Nanobody variants against a Streptomyces LuxR family regulator

A phenylalanine on a helix sits amid the binding site on this target, a LuxR family transcriptional regulator from an unclassified Streptomyces. All structures here are models, and the effects on binding are computed estimates that no experiment has tested.

Target sequence: MCEAATEGRLRAPGDPDGIPLLTGRERQTLFLVGTGAGNRLIARRLGISERTVRAHLSNAVRKIGVRSRAEAAVFAFAYLDLVDIPAAAEPR

Starting nanobody: EVQLVESGGGVVQPGRSLRLSCAASGFTFSSSYMHWVRQAPGKGLEWIGYIDSSGDTLYNPSLKSLVTISRDDSTNTLYLQMNSLRAEDTAIYYCAKIEYERIGGGRKSVFIYWGKGTLVTVSS

Numbering runs sequentially along each chain, without an antibody scheme. The phenylalanine is target Phe77, surrounded by binder His35, Val37, Trp47, Ile98 and Ile112. Each mutant is made from, and compared with, the baseline, meaning the best nanobody so far.

The first edit is valine 110 to alanine, in the CDR3 loop. The valine touches target Ala12, Ala78 and Tyr79, and shares a backbone hydrogen bond with Ala12. The mutant scores far above the start and becomes the baseline. Alanine keeps that bond and adds one from its backbone to Tyr79, while binder Tyr100 gains contact with Tyr79 and binder Glu101 forms a salt bridge with target Arg9. The smaller side chain probably lets the loop settle closer.

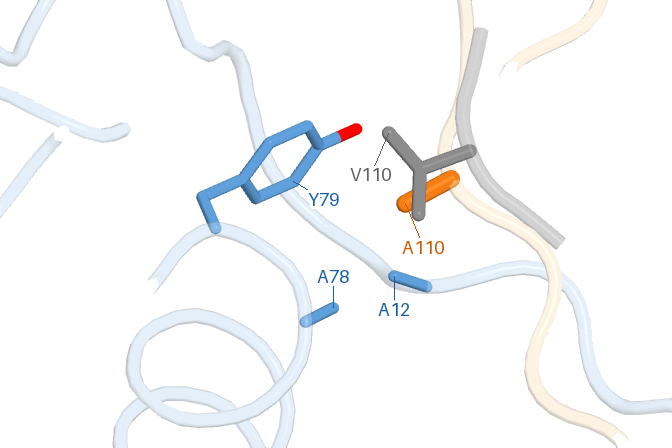
Valine 110 (old side chain, gray) to alanine (new, orange), with target Ala12, Ala78 and Tyr79 in blue. Throughout, dashed lines are the polar contacts of just the one model drawn; the text follows the consensus of the predictions, so the two can differ.

Isoleucine 112 to threonine changes a CDR3 residue that rests against target Phe77 and Ala78 and pairs its backbone with target Leu10. Predicted binding is weaker. Threonine adds a hydrogen bond to the Leu10 backbone but loses Ala78, suggesting that nonpolar coverage is worth more here than the extra bond.

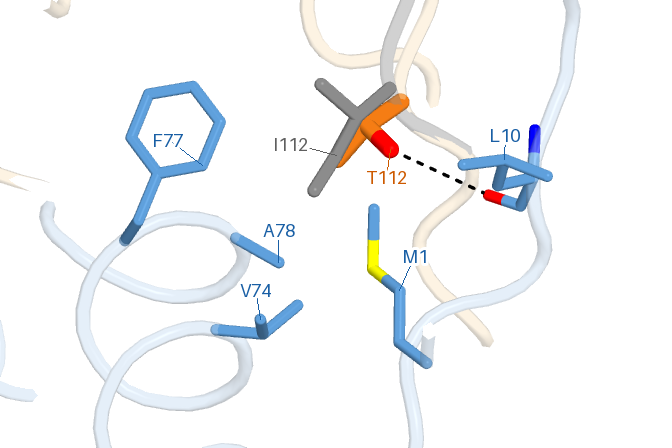
Isoleucine 112 to threonine, with target Leu10, Phe77 and Ala78.

In CDR1, histidine 35 to tryptophan replaces a ring lying against target Phe77. By the model, this mutant is far less likely to bind. No reliable bound arrangement emerges, so crowding by the larger ring is only a guess.

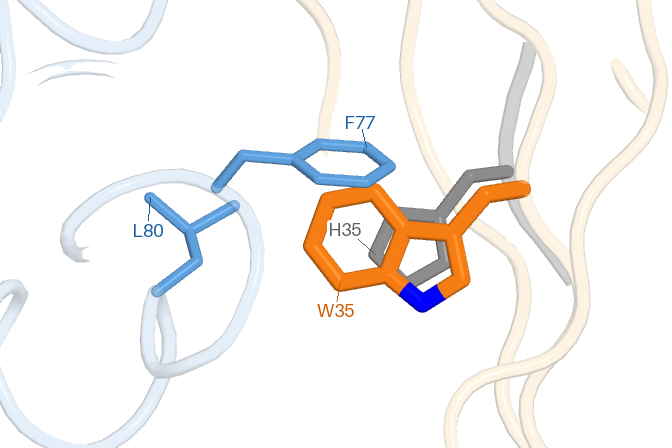
Histidine 35 to tryptophan, with target Phe77 and Leu80.

Tyrosine 113 to arginine alters a CDR3 residue that touches and hydrogen-bonds to target Arg9. The mutant scores below the baseline. Contact survives, but the hydrogen bond goes, and two positive charges now sit close together, probably repelling each other.

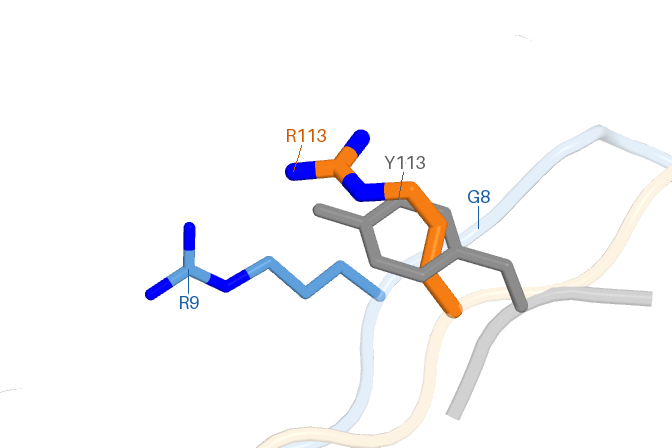
Tyrosine 113 to arginine, with target Gly8 and Arg9.

Alanine 110 to tryptophan replaces the methyl group beside target Ala78 and Tyr79. This mutant is predicted to bind far more weakly. The model cannot place it with confidence, though a shortage of room is a plausible cause.

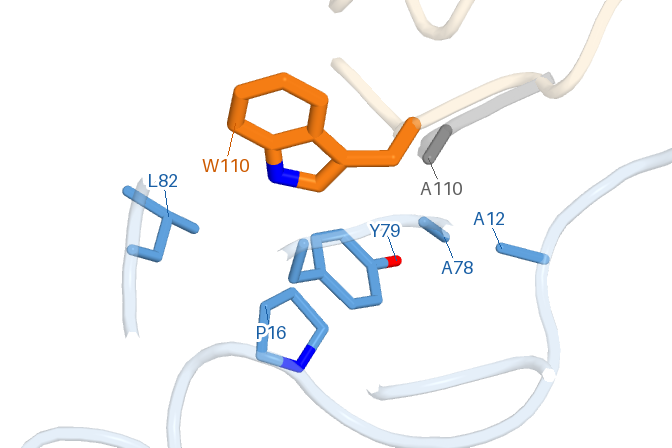
Alanine 110 to tryptophan, with target Ala12, Ala78 and Tyr79.

Histidine 35 to phenylalanine exchanges the ring touching target Phe77 for a nonpolar one. It scores far below the baseline, with no dependable structure to interpret. Since phenylalanine is only modestly larger, histidine's polar nitrogens may matter as well as its size.

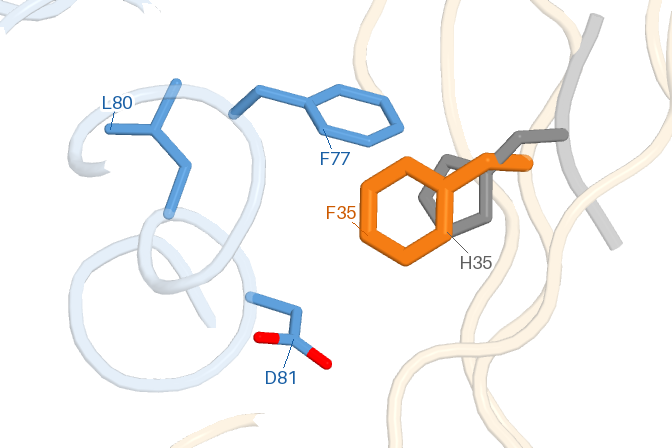
Histidine 35 to phenylalanine, with target Phe77, Leu80 and Asp81.

Leucine 58 to threonine changes a CDR2 residue with no consistent target contact in this baseline. Predicted binding is essentially unchanged, and leucine stays. Threonine just grazes target Asp84, and binder Ser109 loses its hydrogen bond to target Arg11. Position 58 seems peripheral.

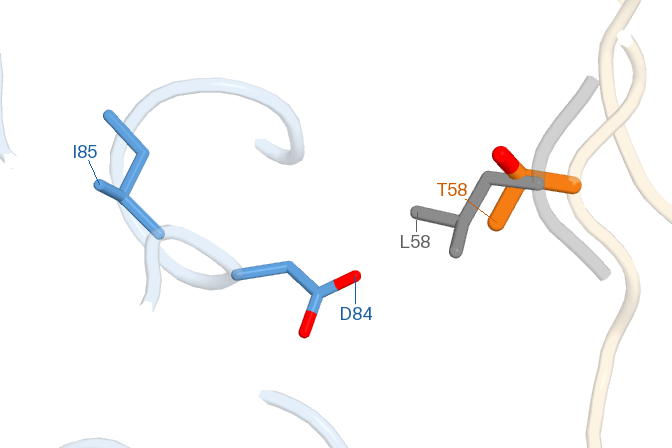
Leucine 58 to threonine, with target Asp84 and Ile85.

Histidine 35 to valine swaps the ring against target Phe77 for a short, branched side chain. The model makes binding far less likely. Valine scarcely reaches Phe77, and although binder Trp114 now touches that ring, binder Trp47 loses its backbone hydrogen bond with target Thr35. An underfilled space may shift the neighboring framework.

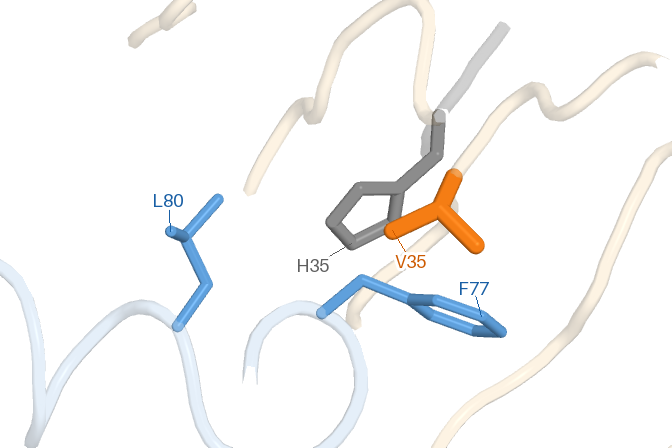
Histidine 35 to valine, with target Phe77 and Leu80.

Isoleucine 112 to leucine moves a branch in the side chain touching target Phe77 and Ala78. The mutant scores below the baseline. Leucine keeps those contacts and the backbone bond while adding target Ala12, and binder Lys116 reaches target Glu7. The contacts do not explain the drop; isoleucine's shape may simply fit better.

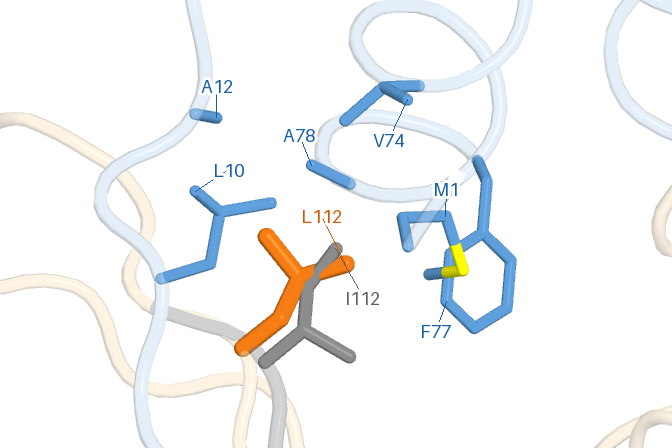
Isoleucine 112 to leucine, with target Leu10, Ala12, Phe77 and Ala78.

Alanine 110 to phenylalanine revisits the residue that touches target Ala78 and Tyr79. Binding is predicted to be far weaker. The Ala78 contact and the backbone bond to Tyr79 disappear, and binder Tyr100 loses its hold on both residues. The ring probably wedges CDR3 away from the helix.

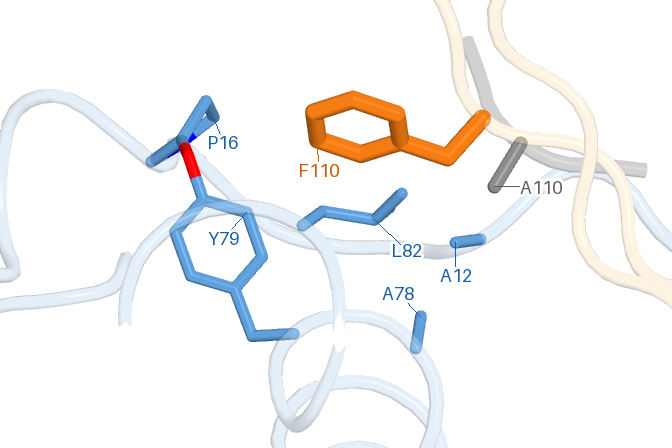
Alanine 110 to phenylalanine, with target Ala12, Ala78 and Tyr79.

Isoleucine 98 to valine takes one carbon from a CDR3 side chain contacting target Phe77 and Ala78. The mutant scores above the baseline and replaces it. Valine touches the same residues, so the contacts leave the gain unexplained.

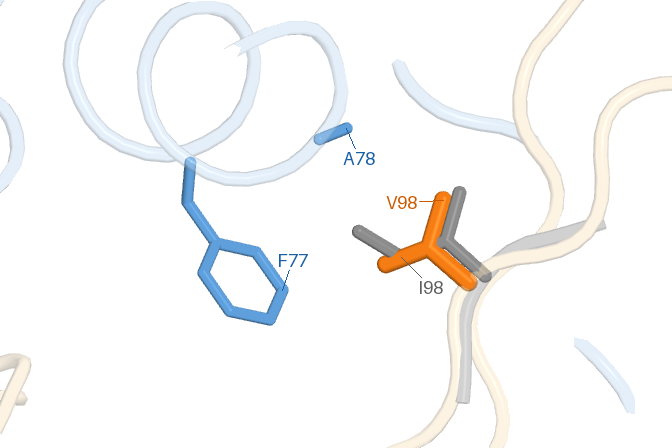
Isoleucine 98 to valine, with target Phe77 and Ala78.

Glycine 106 to arginine adds a side chain at a CDR3 position with no lasting target contact. This mutant is predicted to bind more tightly and is carried forward. Arg106 forms a salt bridge with target Asp17, while binder Arg107 gains one with target Asp81 and touches target Leu82. These pairings apparently outweigh losses that include the bridge from binder Glu101 to target Arg9 and the hydrogen bond from binder Tyr100 to Asp81.

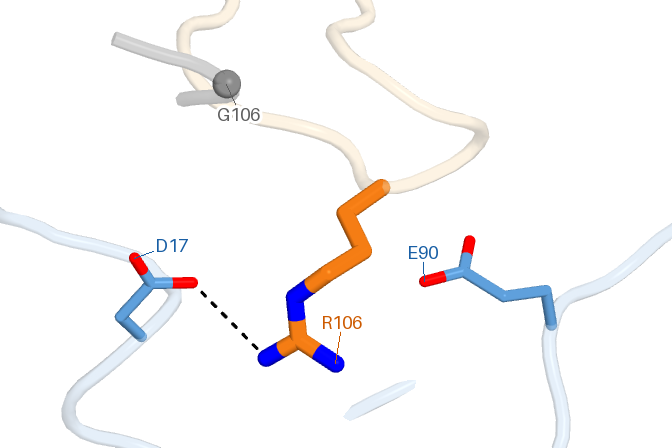
Glycine 106 to arginine, with the old binder overlaid on the new pose near target Asp17 and Glu90.

Histidine 35 to isoleucine puts a branched hydrocarbon where the ring meets target Phe77. The result scores far below the baseline. Isoleucine still touches Phe77, but binder Tyr33 loses target Asp81 and binder Val98 loses target Ala78. Nonpolar contact alone seems unable to replace histidine's flat, polar ring.

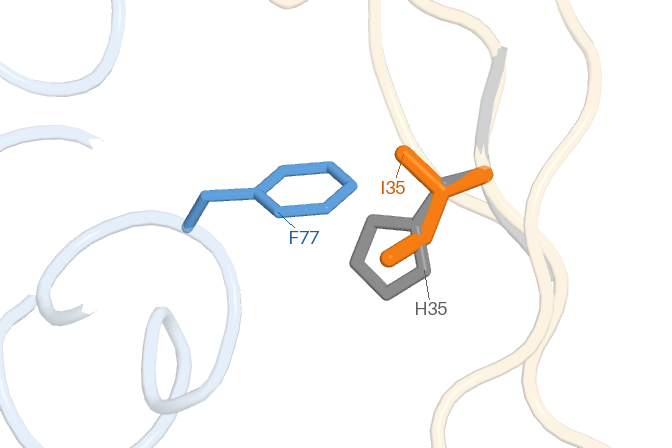
Histidine 35 to isoleucine, with target Phe77.

Phenylalanine 111 to aspartate changes a CDR3 residue lying against target Arg9 and Arg11. By the model, binding is about equally likely, so phenylalanine remains. Aspartate forms a salt bridge with Arg9 and still touches Arg11, perhaps an even trade of ring contact for charge attraction.

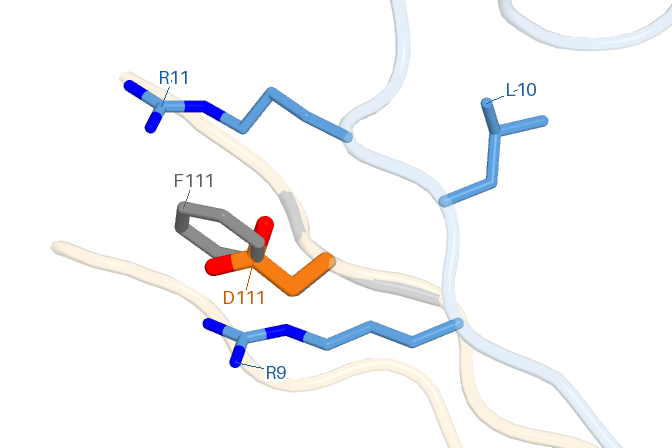
Phenylalanine 111 to aspartate, with target Arg9, Leu10 and Arg11.

Valine 98 to isoleucine restores the original residue where valine touches target Phe77 and Ala78. It scores about level with the baseline, which keeps valine. Both contacts persist, though binder Tyr33 and Tyr50 lose target Asp81. Valine's earlier advantage is not evident with Arg106 present, so it may depend on context.

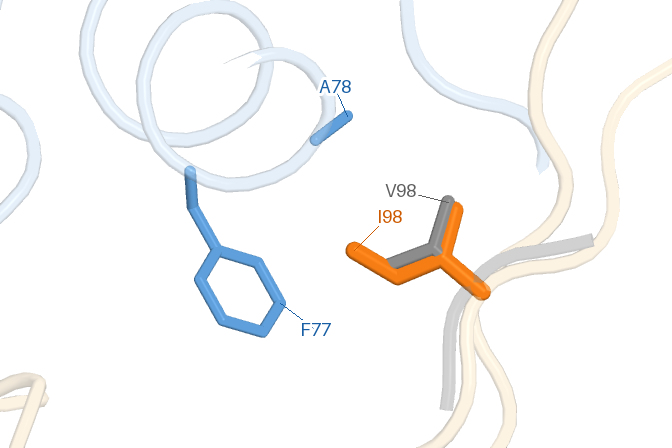
Valine 98 to isoleucine, with target Phe77 and Ala78.

Alanine 110 to serine adds a hydroxyl to a residue that touches target Tyr79 and bonds through its backbone to target Ala12 and Tyr79. The mutant is predicted to bind more weakly. Serine keeps these interactions, but binder Tyr100 loses its hydrogen bond to the backbone of target Ala78, and binder Tyr33 and Tyr50 leave target Asp81. Even a small polar group may unsettle this snug spot.

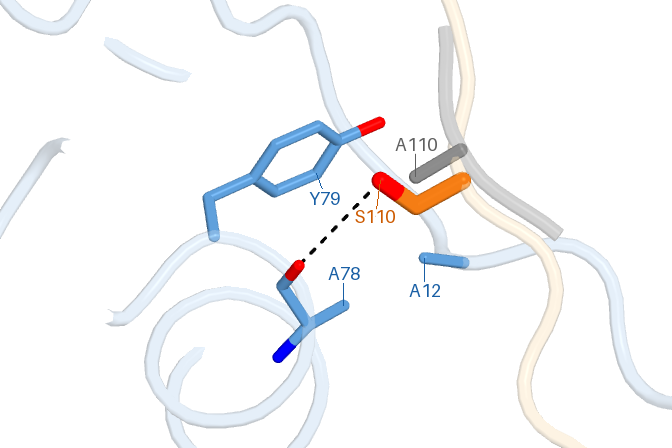
Alanine 110 to serine, with target Ala12, Ala78 and Tyr79.

Arginine 107 to lysine alters the CDR3 residue that pairs with target Asp81 and touches target Leu82. Predicted binding holds about steady, and arginine is retained. Lysine keeps the salt bridge without the Leu82 contact, suggesting that charge is the main contribution.

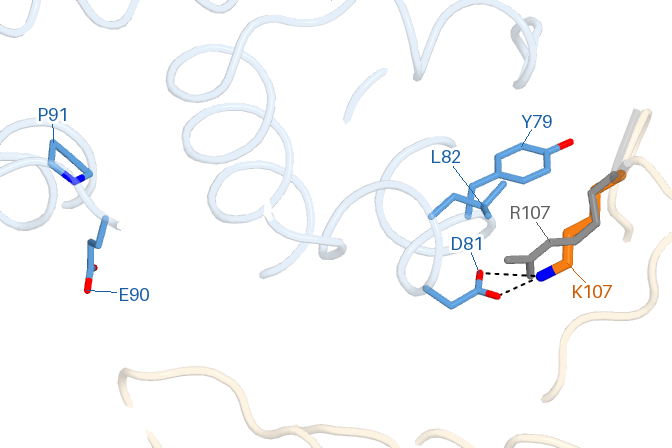
Arginine 107 to lysine, with target Tyr79, Asp81 and Leu82.

Alanine 110 to glutamate places an acidic side chain where alanine touches target Tyr79. It scores far below the baseline. The backbone bond to Tyr79 is lost, and binder Tyr100 parts from target Ala78 and Tyr79. Phenylalanine causes the same losses, which points to size as the likely problem.

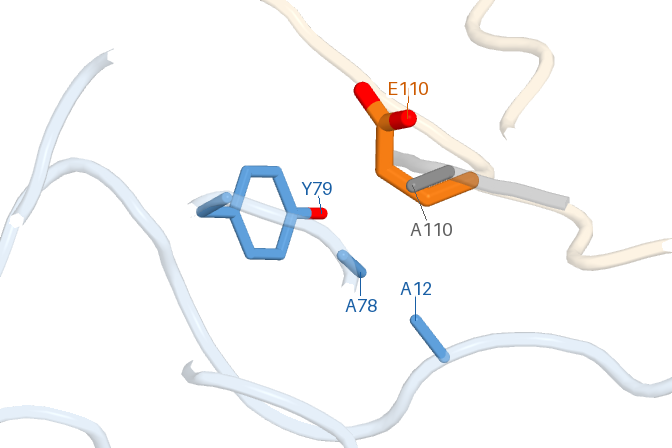
Alanine 110 to glutamate, with target Ala12, Ala78 and Tyr79.

The best design overall combines valine 110 to alanine, isoleucine 98 to valine and glycine 106 to arginine. It scores far above the start, and its interface is predicted with confidence.

Final nanobody: EVQLVESGGGVVQPGRSLRLSCAASGFTFSSSYMHWVRQAPGKGLEWIGYIDSSGDTLYNPSLKSLVTISRDDSTNTLYLQMNSLRAEDTAIYYCAKVEYERIGGRRKSAFIYWGKGTLVTVSS

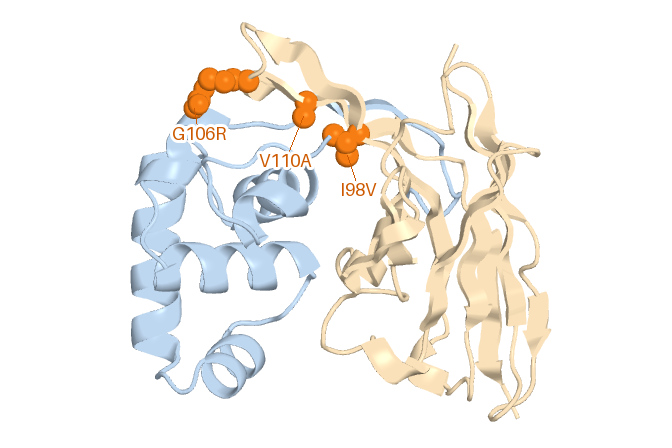
The final complex, with the target pale blue, the binder pale orange and side chains that differ from the start as orange spheres.

The predictions favor a binder that fits closely around target Phe77. That means histidine at binder position 35, where aromatic and branched hydrophobic replacements all fare far worse, isoleucine at 112 over leucine or threonine, and valine or isoleucine at 98. Binder Ala110, Ile112 and Trp114 pair their backbones with the target from Gly8 to Ala12, and binder Trp47 covers target Phe31, Thr35, Phe77 and Leu80, though neither tryptophan is varied here. Position 110 does best with alanine, with larger side chains strongly disfavored and even serine carrying a cost.

Around that core, the predictions favor arginine at binder position 106 and arginine or lysine at 107, facing target Asp17 and Asp81 respectively. Binder positions 58 and 111 tolerate the replacements tried. At binder position 113, the model prefers a hydrogen-bonding tyrosine, which avoids setting a positive charge beside target Arg9.